Q: The target is a type II toxin-antitoxin system RelE/ParE family toxin from Xanthomonadaceae: MIIGKAQEKELAAFPKSIRNQFLRSLEMVEVGLVPALEHEKLKAAGKGVIELKIKGSPAYRCMYVIRKNGDVVVLHSTRKTTEGQDRKLVGTTSERLKQLGPDR

The starting nanobody, numbered sequentially along its chain, is: EVQLVESGGRLVRTGGSLRLSCAASGFTSNIIRSGWFRQAPGKEREVVAAIRNSTGKTWHADFVKGRFTISRDNAKNTVYLQMNSLKPEDTAVYYCAATGENGRGYINTYAYWGQGTQVTVSS

Predicted complex (target, then binder):
Amino acid sequence: MIIGKAQEKELAAFPKSIRNQFLRSLEMVEVGLVPALEHEKLKAAGKGVIELKIKGSPAYRCMYVIRKNGDVVVLHSTRKTTEGQDRKLVGTTSERLKQLGPDR
Amino acid sequence: EVQLVESGGRLVRTGGSLRLSCAASGFTSNIIRSGWFRQAPGKEREVVAAIRNSTGKTWHADFVKGRFTISRDNAKNTVYLQMNSLKPEDTAVYYCAATGENGRGYINTYAYWGQGTQVTVSS
Repeated sequence: MIIGKAQEKELAAFPKSIRNQFLRSLEMVEVGLVPALEHEKLKAAGKGVIELKIKGSPAYRCMYVIRKNGDVVVLHSTRKTTEGQDRKLVGTTSERLKQLGPDR
Repeated sequence: EVQLVESGGRLVRTGGSLRLSCAASGFTSNIIRSGWFRQAPGKEREVVAAIRNSTGKTWHADFVKGRFTISRDNAKNTVYLQMNSLKPEDTAVYYCAATGENGRGYINTYAYWGQGTQVTVSS
């Protein structure tokens, strides 16, 4: 599982229980399992991007991708404070996916 | 292709221990992840434990945490499930499974399955 410096900072800003729930689901994905948290494809951010969801007030999101070598790469995590589609969430995730380069 | 063969299932008493083995053969270099699943009569198949072959990173279901341990012998292409403190509710057919080389973007990529080994835990 790959979590960059920026992504570590984003997760560290969450309450401990929220961060641990995301990490638990990402560990499941790392071994080829369906994550325990609610999740959806986030096609607007790029091919293969999955959005993990923790609902509530506030709500939280964590986006990841699985590379061909099986690496789970965390792209972006954020607290969701706006309703509807979030252009900023999608844009940040998409840019960080592009930064990984081609899936080789 | 990849072939998986489980062994070691038998009748044991409550509180006992048992080690299951899963030998892999064929194009085993393509296996990225291995796992143990189980299915009791009338119940859906459930994941017990999983391991990523390259890193040794493991995952265990909460209902077996502290009692079961998945491990791998890289030299033998064999995955193990050490089962301790067995309970009657652990009675099931245990299946070994593995993911293939096309794991990108696929959450449910366990494509290779053994035929299963029966574990029965008596009172």

None of these binders has been made or tested; all structures and outcomes are computed.

The first step is W59E/R104N. In the binder, W59 of CDR2 rests against target R24, M28, V31 and L33, while R104 of CDR3 presses against the target's like-charged K68. Is predicted binding better afterward, or not?

A: Not. It's predicted to be far worse, and no reliable bound arrangement emerges. Putting a charge on a mostly hydrophobic patch is a plausible cause, though the two replacements aren't separated.

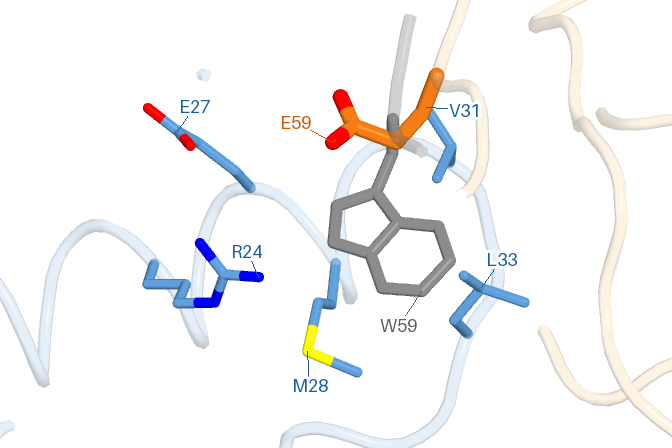
W59E beside target R24, E27, M28, V31 and L33, with the old side chain gray, the new one orange and target residues blue. These views use one predicted model apiece and draw its polar contacts as dashes; only those that persist from model to model count as bonds in the text.

Q: Does I51F/G103N improve the starting design's affinity? I51 in CDR2 only grazes target V31, as G103 in CDR3 does target I66.

A: No, predicted affinity is about steady. Neither new side chain keeps a contact, which may be why. The starting design remains the current lead.

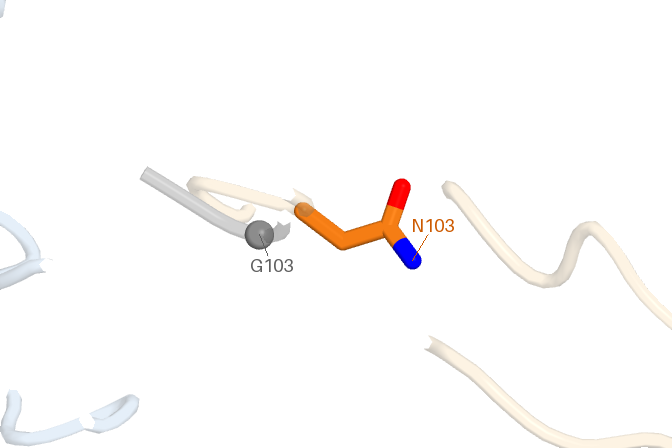
G103N, with no target residue near enough to be drawn.

Q: Would R33Y/T109P be expected to raise or lower binding? R33 in CDR1 hydrogen-bonds to the target backbone at E30 and G70 and touches E30, V31 and G32. T109 in CDR3 has no stable contact.

A: Raise it greatly, most likely, so both replacements are kept. Y33 lies against target V31 and G32, P109 meets G32, and binder A50 gains target L33. Rings may suit this uncharged surface, and proline may stiffen CDR3, but neither can take the credit alone.

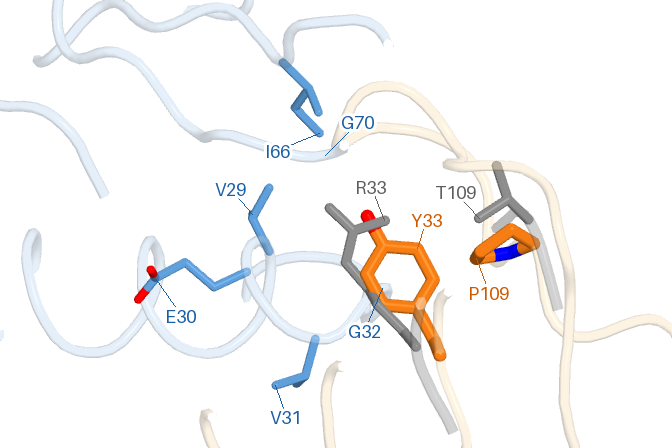
R33Y/T109P with target V29, E30, V31, G32, I66 and G70.

Q: Should G103F/Y106F be considered a gain-of-binding variant? In the current lead's CDR3, G103 has no lasting contact, and Y106 leans on target K41 and I50.

A: Yes, it gains predicted binding and becomes the current lead. F103 covers target V29, G32, L33, V34 and I66, while F106 meets target H39, E40, K41 and I50. Covering hydrophobic surface where glycine offers no side chain probably helps, though F106 may contribute too.

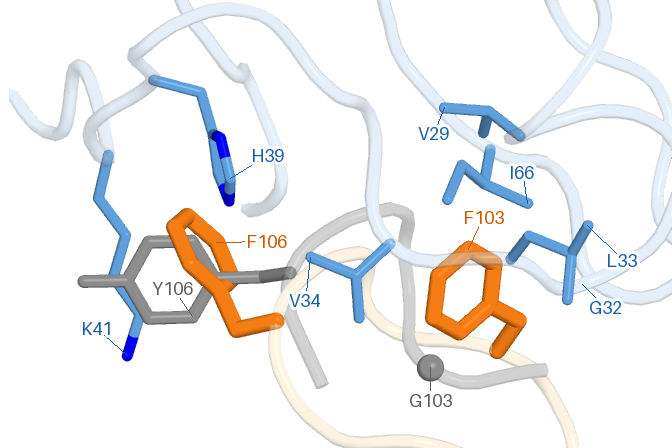
G103F/Y106F with target V29, G32, L33, V34, H39, K41 and I66.

Q: Is binding better after R104Y/N108E in CDR3, or not? R104 just brushes target I50 and I66, and N108 brushes target V34.

A: Not. It's predicted to be worse. Y104 reaches target K47, E108 holds nothing, and binder F103 loses target V29, G32 and L33. The pair seems to unseat that neighboring ring.

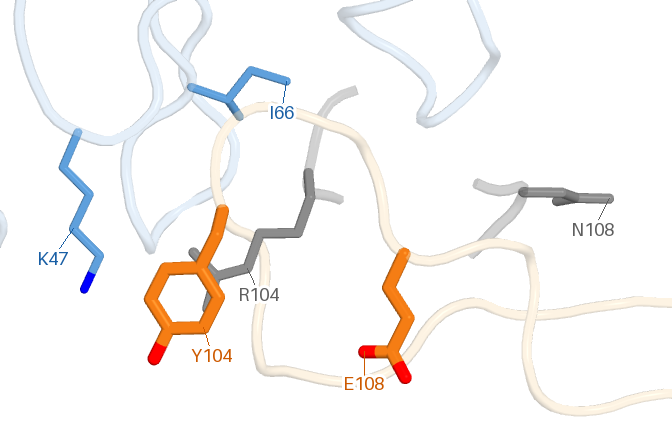
R104Y/N108E with target K47 and I66.

Q: Does Y33M/R52K/G105M improve affinity? Y33 touches target V31 and G32. R52 in CDR2 hydrogen-bonds to the target backbone at N69 and G70 and forms a salt bridge with D71. G105 in CDR3 skims the surface around target P35 and I66.

A: No, predicted affinity drops sharply. M33 keeps only target V31, and K52 retains the salt bridge but loses the bond to target N69. M105 reaches target I66, while binder F103 trades target V29, G32 and L33 for G70. These losses probably add up.

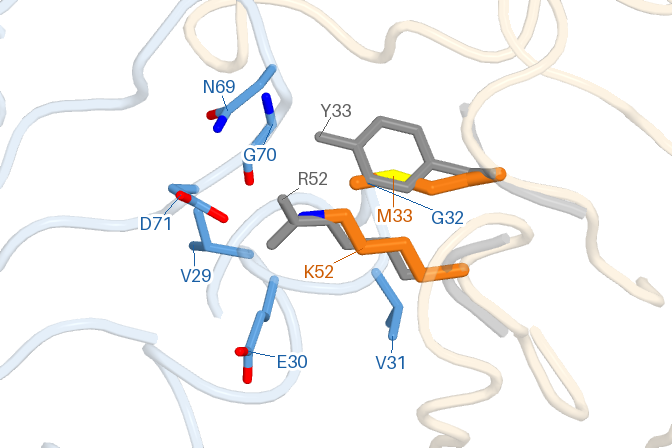
Y33M/R52K with target V29 through G32 and N69 through D71.

Q: Would Y33V/F103V raise or lower binding relative to the current lead? Both rings sit on the target's V29 to V34 stretch, with F103 also reaching I66.

A: Lower it a great deal, the predictions say. V33 touches only target V31, and V103 scarcely reaches target I66 and G70. Binder R52 and R104 rearrange their contacts as well. Valine is hydrophobic but probably too short to stand in for these rings.

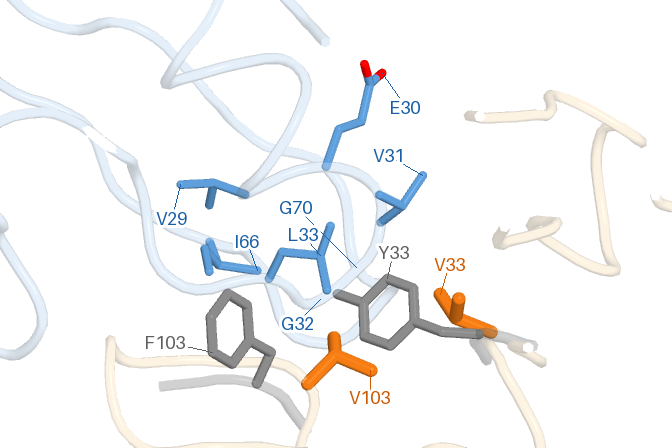
Y33V/F103V with target V29 through L33, I66 and G70.

Q: Is R52H/K57S a gain-of-binding variant? R52 holds target N69, G70 and D71, and K57, also in CDR2, forms a salt bridge with target E30.

A: No, it suffers a large predicted loss. H52 and S57 only graze target E30 and V31. The shorter side chains seem to lack the reach and charge for those polar contacts.

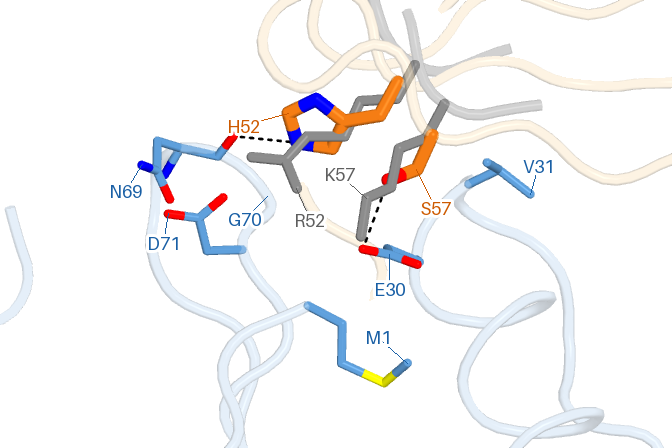
R52H/K57S with target M1, E30, V31, N69, G70 and D71.

Q: Is binding better after T99S/G100T/N102V, or not? Of these CDR3 residues, only N102 has a steady contact, against target K68.

A: Better, yes, by prediction, and this becomes the current lead. V102 sits against target G70, and binder F103 exchanges target I66 for P35. S99 and T100 hold nothing on the target. The contacts don't clearly explain the gain; the loop's shape may matter.

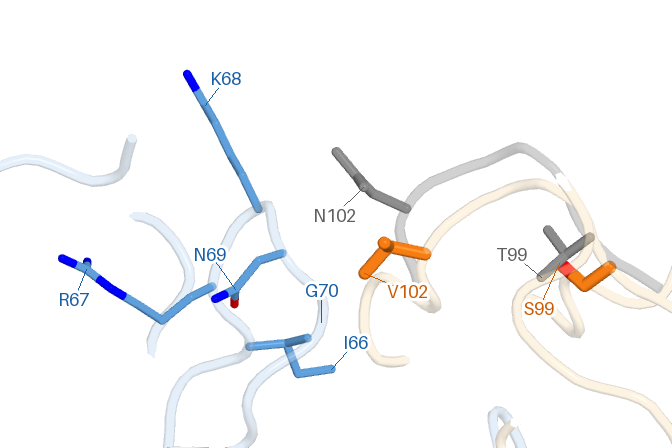
T99S/N102V with target I66 through G70.

Q: Does A50F/G105S/Y110D improve affinity? A50 in CDR2 meets target V31 and L33, and G105 makes only glancing contact. Y110 in CDR3 hydrogen-bonds to the backbone of target V31 and rests on G32 and L33.

A: No, computed affinity drops steeply. F50 keeps alanine's partners, but S105 and D110 have no stable contact, and binder F103 and P109 lose packing. Losing the tyrosine's ring and hydrogen bond is a likely cause, though crowding by F50 is also possible.

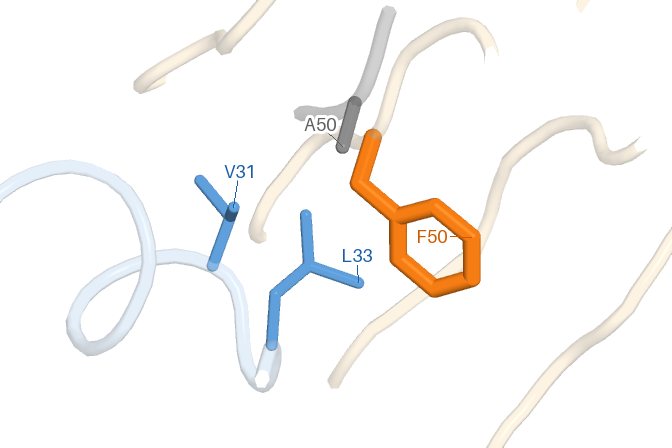
A50F with target V31 and L33.

Q: Would F103N/F106L/N108D be expected to raise or lower binding? F103 covers target V29 and G32 through P35, F106 covers target H39 through K41 and I50, and N108 skims target G32 and V34.

A: Lower it, most likely. N103 keeps only target G32, adding a hydrogen bond to its backbone, L106 loses target K41, and D108 hardly engages. Binder R104 gains contacts, including a salt bridge to the target's D103, but these apparently don't repay the lost aromatic packing.

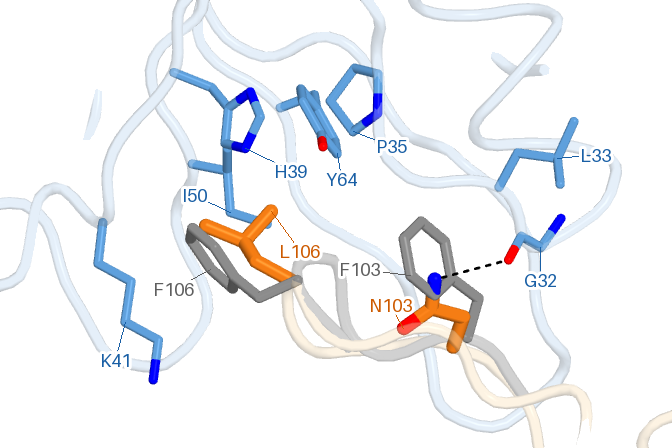
F103N/F106L with target G32, L33, P35, H39, K41, I50 and Y64.

Q: Should R52D/F106G/A111G count as a gain-of-binding variant? R52 bonds to the target backbone at N69 and G70, F106 lies on the target strands around H39 and I50, and A111 in CDR3 has no steady partner.

A: No, it loses predicted binding and docks differently. D52 grazes target G32 and L33, G106 makes a backbone-to-backbone hydrogen bond with target H39, and G111 stays uninvolved. Removing both anchoring side chains may release the original arrangement.

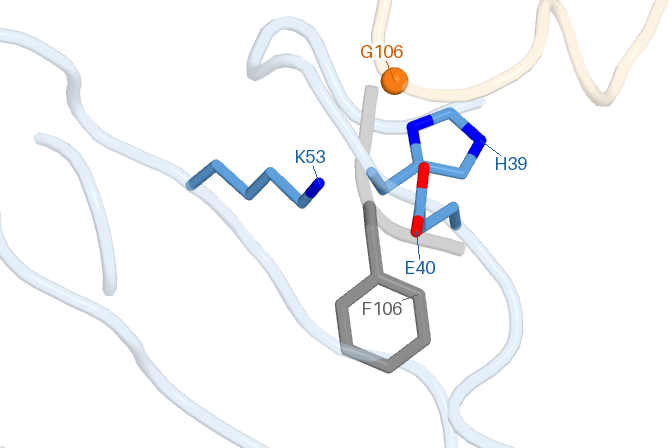
F106G with target H39, E40 and K53, the old binder laid onto the new pose.

Q: Is binding better after R52Y/F103L/R104D, or not? R52 holds target N69 and G70, F103 covers the patch around target L33, and R104 brushes target I50 and I66.

A: Not. It's modelled as far worse. Y52 hydrogen-bonds to target N69 and D71, and D104 forms a salt bridge with target K41, but L103 merely grazes target I66. Binder A50 and Y110 also lose target L33. The new polar contacts seem a poor exchange for hydrophobic coverage.

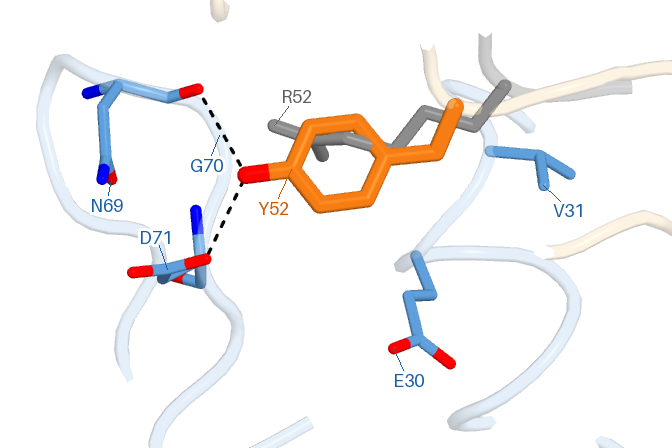
R52Y with target E30, V31, N69, G70 and D71.

Q: Does F103P/F106P improve affinity? These rings occupy the target's L33 loop and its H39 to K41 strand, respectively.

A: No, predicted affinity drops. P103 hardly reaches target I66, and P106 keeps only target H39 and I50. Proline's small ring probably covers too little, and its rigid backbone may distort CDR3.

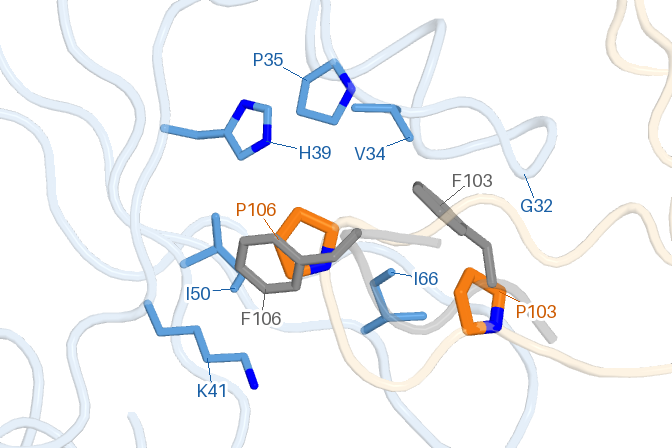
F103P/F106P with target G32, V34, P35, H39, K41, I50 and I66.

Q: Would K57S/G105L be expected to raise or lower binding? K57 pairs with target E30, while G105 lightly touches target P35, H39, I50 and I66.

A: Lower it, most likely. S57 makes a hydrogen bond to target E30 in place of the salt bridge. L105 only skims target K41, and binder F106 loses target E40 and K41. Either the lost charge or added bulk beside F106 could be responsible.

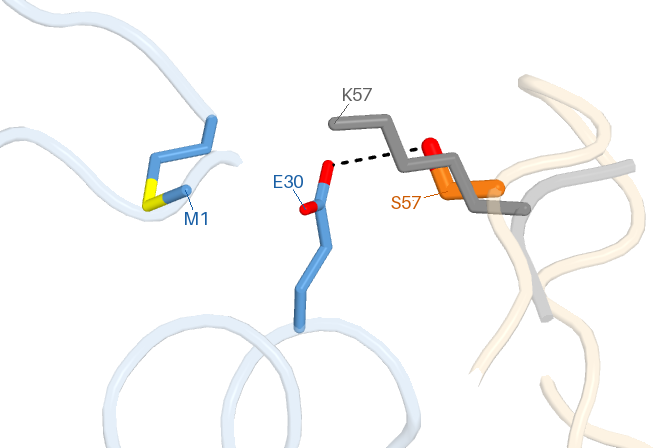
K57S with target M1 and E30.

Q: Is F103P/R104Y a gain-of-binding variant? F103 spans target V29 and G32 through P35, whereas R104 just grazes target I50 and I66.

A: No, it loses binding in the prediction. P103 touches target G32 and I66, and Y104 reaches target K47. Binder R52 gains a salt bridge with target D71 as binder K57 loses its own with E30. Reduced coverage of the hydrophobic patch is again a plausible cause.

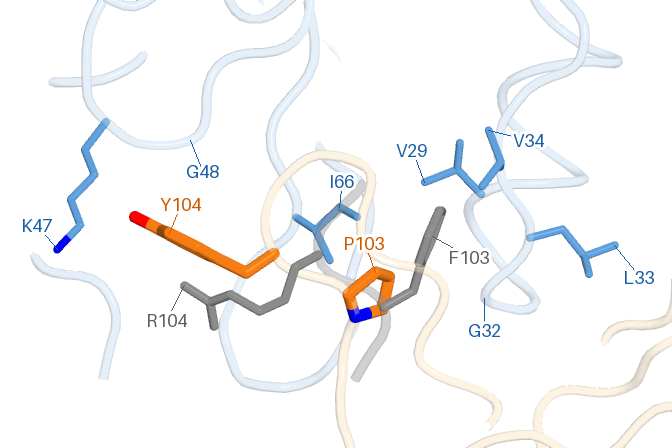
F103P/R104Y with target V29, G32, L33, V34, K47, G48 and I66.

Q: Is binding better after R52H/R104I, or not? R52 bonds to the backbone of target N69 and G70, and R104 sits at the edge of target I50 and I66.

A: Not. It's computed to be worse. H52 loses those bonds and only brushes target E30 and V31. I104 has the same faint contacts as before, so histidine's shorter reach is the likelier cause.

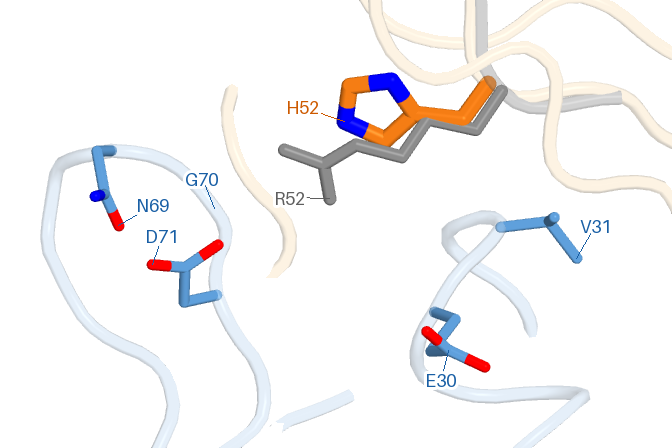
R52H with target E30, V31, N69, G70 and D71.

Q: Does F103N/F106T improve affinity? F103 lies across the target's L33 loop, and F106 across target H39, E40, K41 and I50.

A: No, expected affinity drops. N103 retains only target G32, and T106 only target H39. Binder R104 bonds to target I66 and D103, but that apparently can't offset what the small polar side chains leave uncovered.

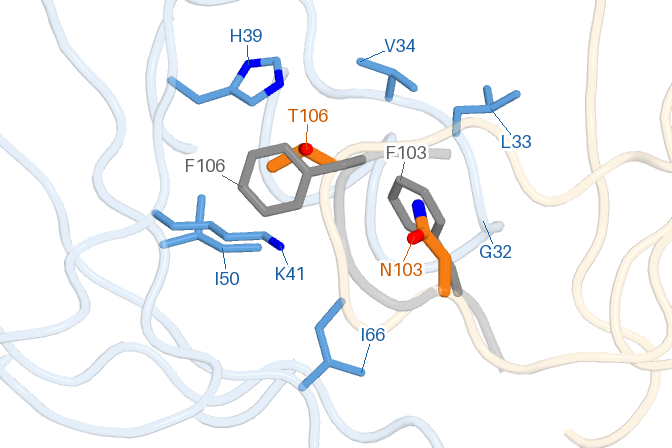
F103N/F106T with target G32, L33, V34, H39, K41, I50 and I66.

Q: Would F106W/Y110R be expected to raise or lower binding? F106 rests on target H39 through K41 and I50, while Y110 bonds to the backbone of target V31 and touches G32 and L33.

A: Lower it greatly, most likely. The binder shifts: R110 holds nothing, W106 takes over the tyrosine's contacts, and binder F103 slides toward target I66, R67 and K68. Tryptophan seems to fill the vacancy at the cost of its original site.

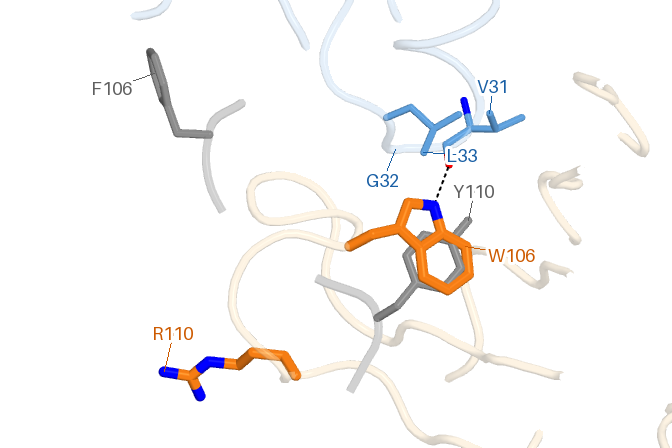
F106W/Y110R with target V31, G32 and L33, the old binder laid onto the new pose.

Q: Which design is best overall?

A: The one carrying R33Y/T99S/G100T/N102V/G103F/Y106F/T109P. It has a confidently modelled interface and is predicted to bind far better than the start: EVQLVESGGRLVRTGGSLRLSCAASGFTSNIIYSGWFRQAPGKEREVVAAIRNSTGKTWHADFVKGRFTISRDNAKNTVYLQMNSLKPEDTAVYYCAASTEVFRGFINPYAYWGQGTQVTVSS

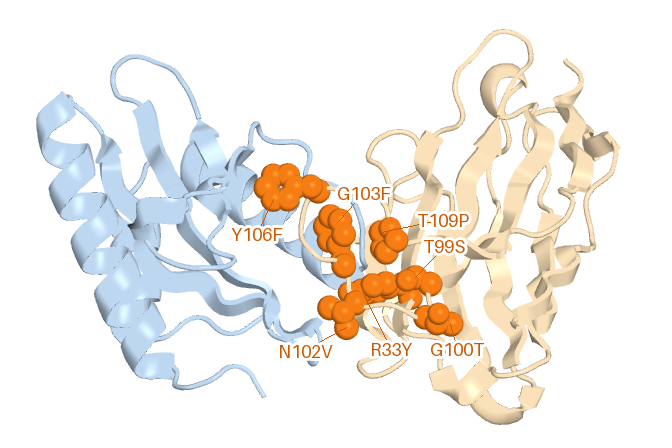
The final complex, with the target pale blue, the binder pale orange and side chains that differ from the start as orange spheres.

Q: What does this target want from a binder?

A: The predictions favor aromatic coverage of the target's largely hydrophobic V29 to P35 stretch. Binder Y33, W59, F103 and Y110 surround it, supported by V47, A50 and P109, with Y110 also bonding to its backbone. A phenylalanine at binder position 106 covers the neighboring site formed by target H39 through K41 and I50.

Around that core, they favor a long hydrogen-bond donor, binder R52, for the backbone of target N69 and G70, with binder V102 alongside. Complementary charges sit at the rim, binder K57 against target E30 and binder D62 against target R24.

They disfavor smaller side chains in place of the rings at binder positions 33, 103 and 106, charges at 59 or 110, and CDR3 replacements that dislodge the phenylalanines, even when new polar contacts appear. Because every step combines replacements, these preferences for single positions remain inferences.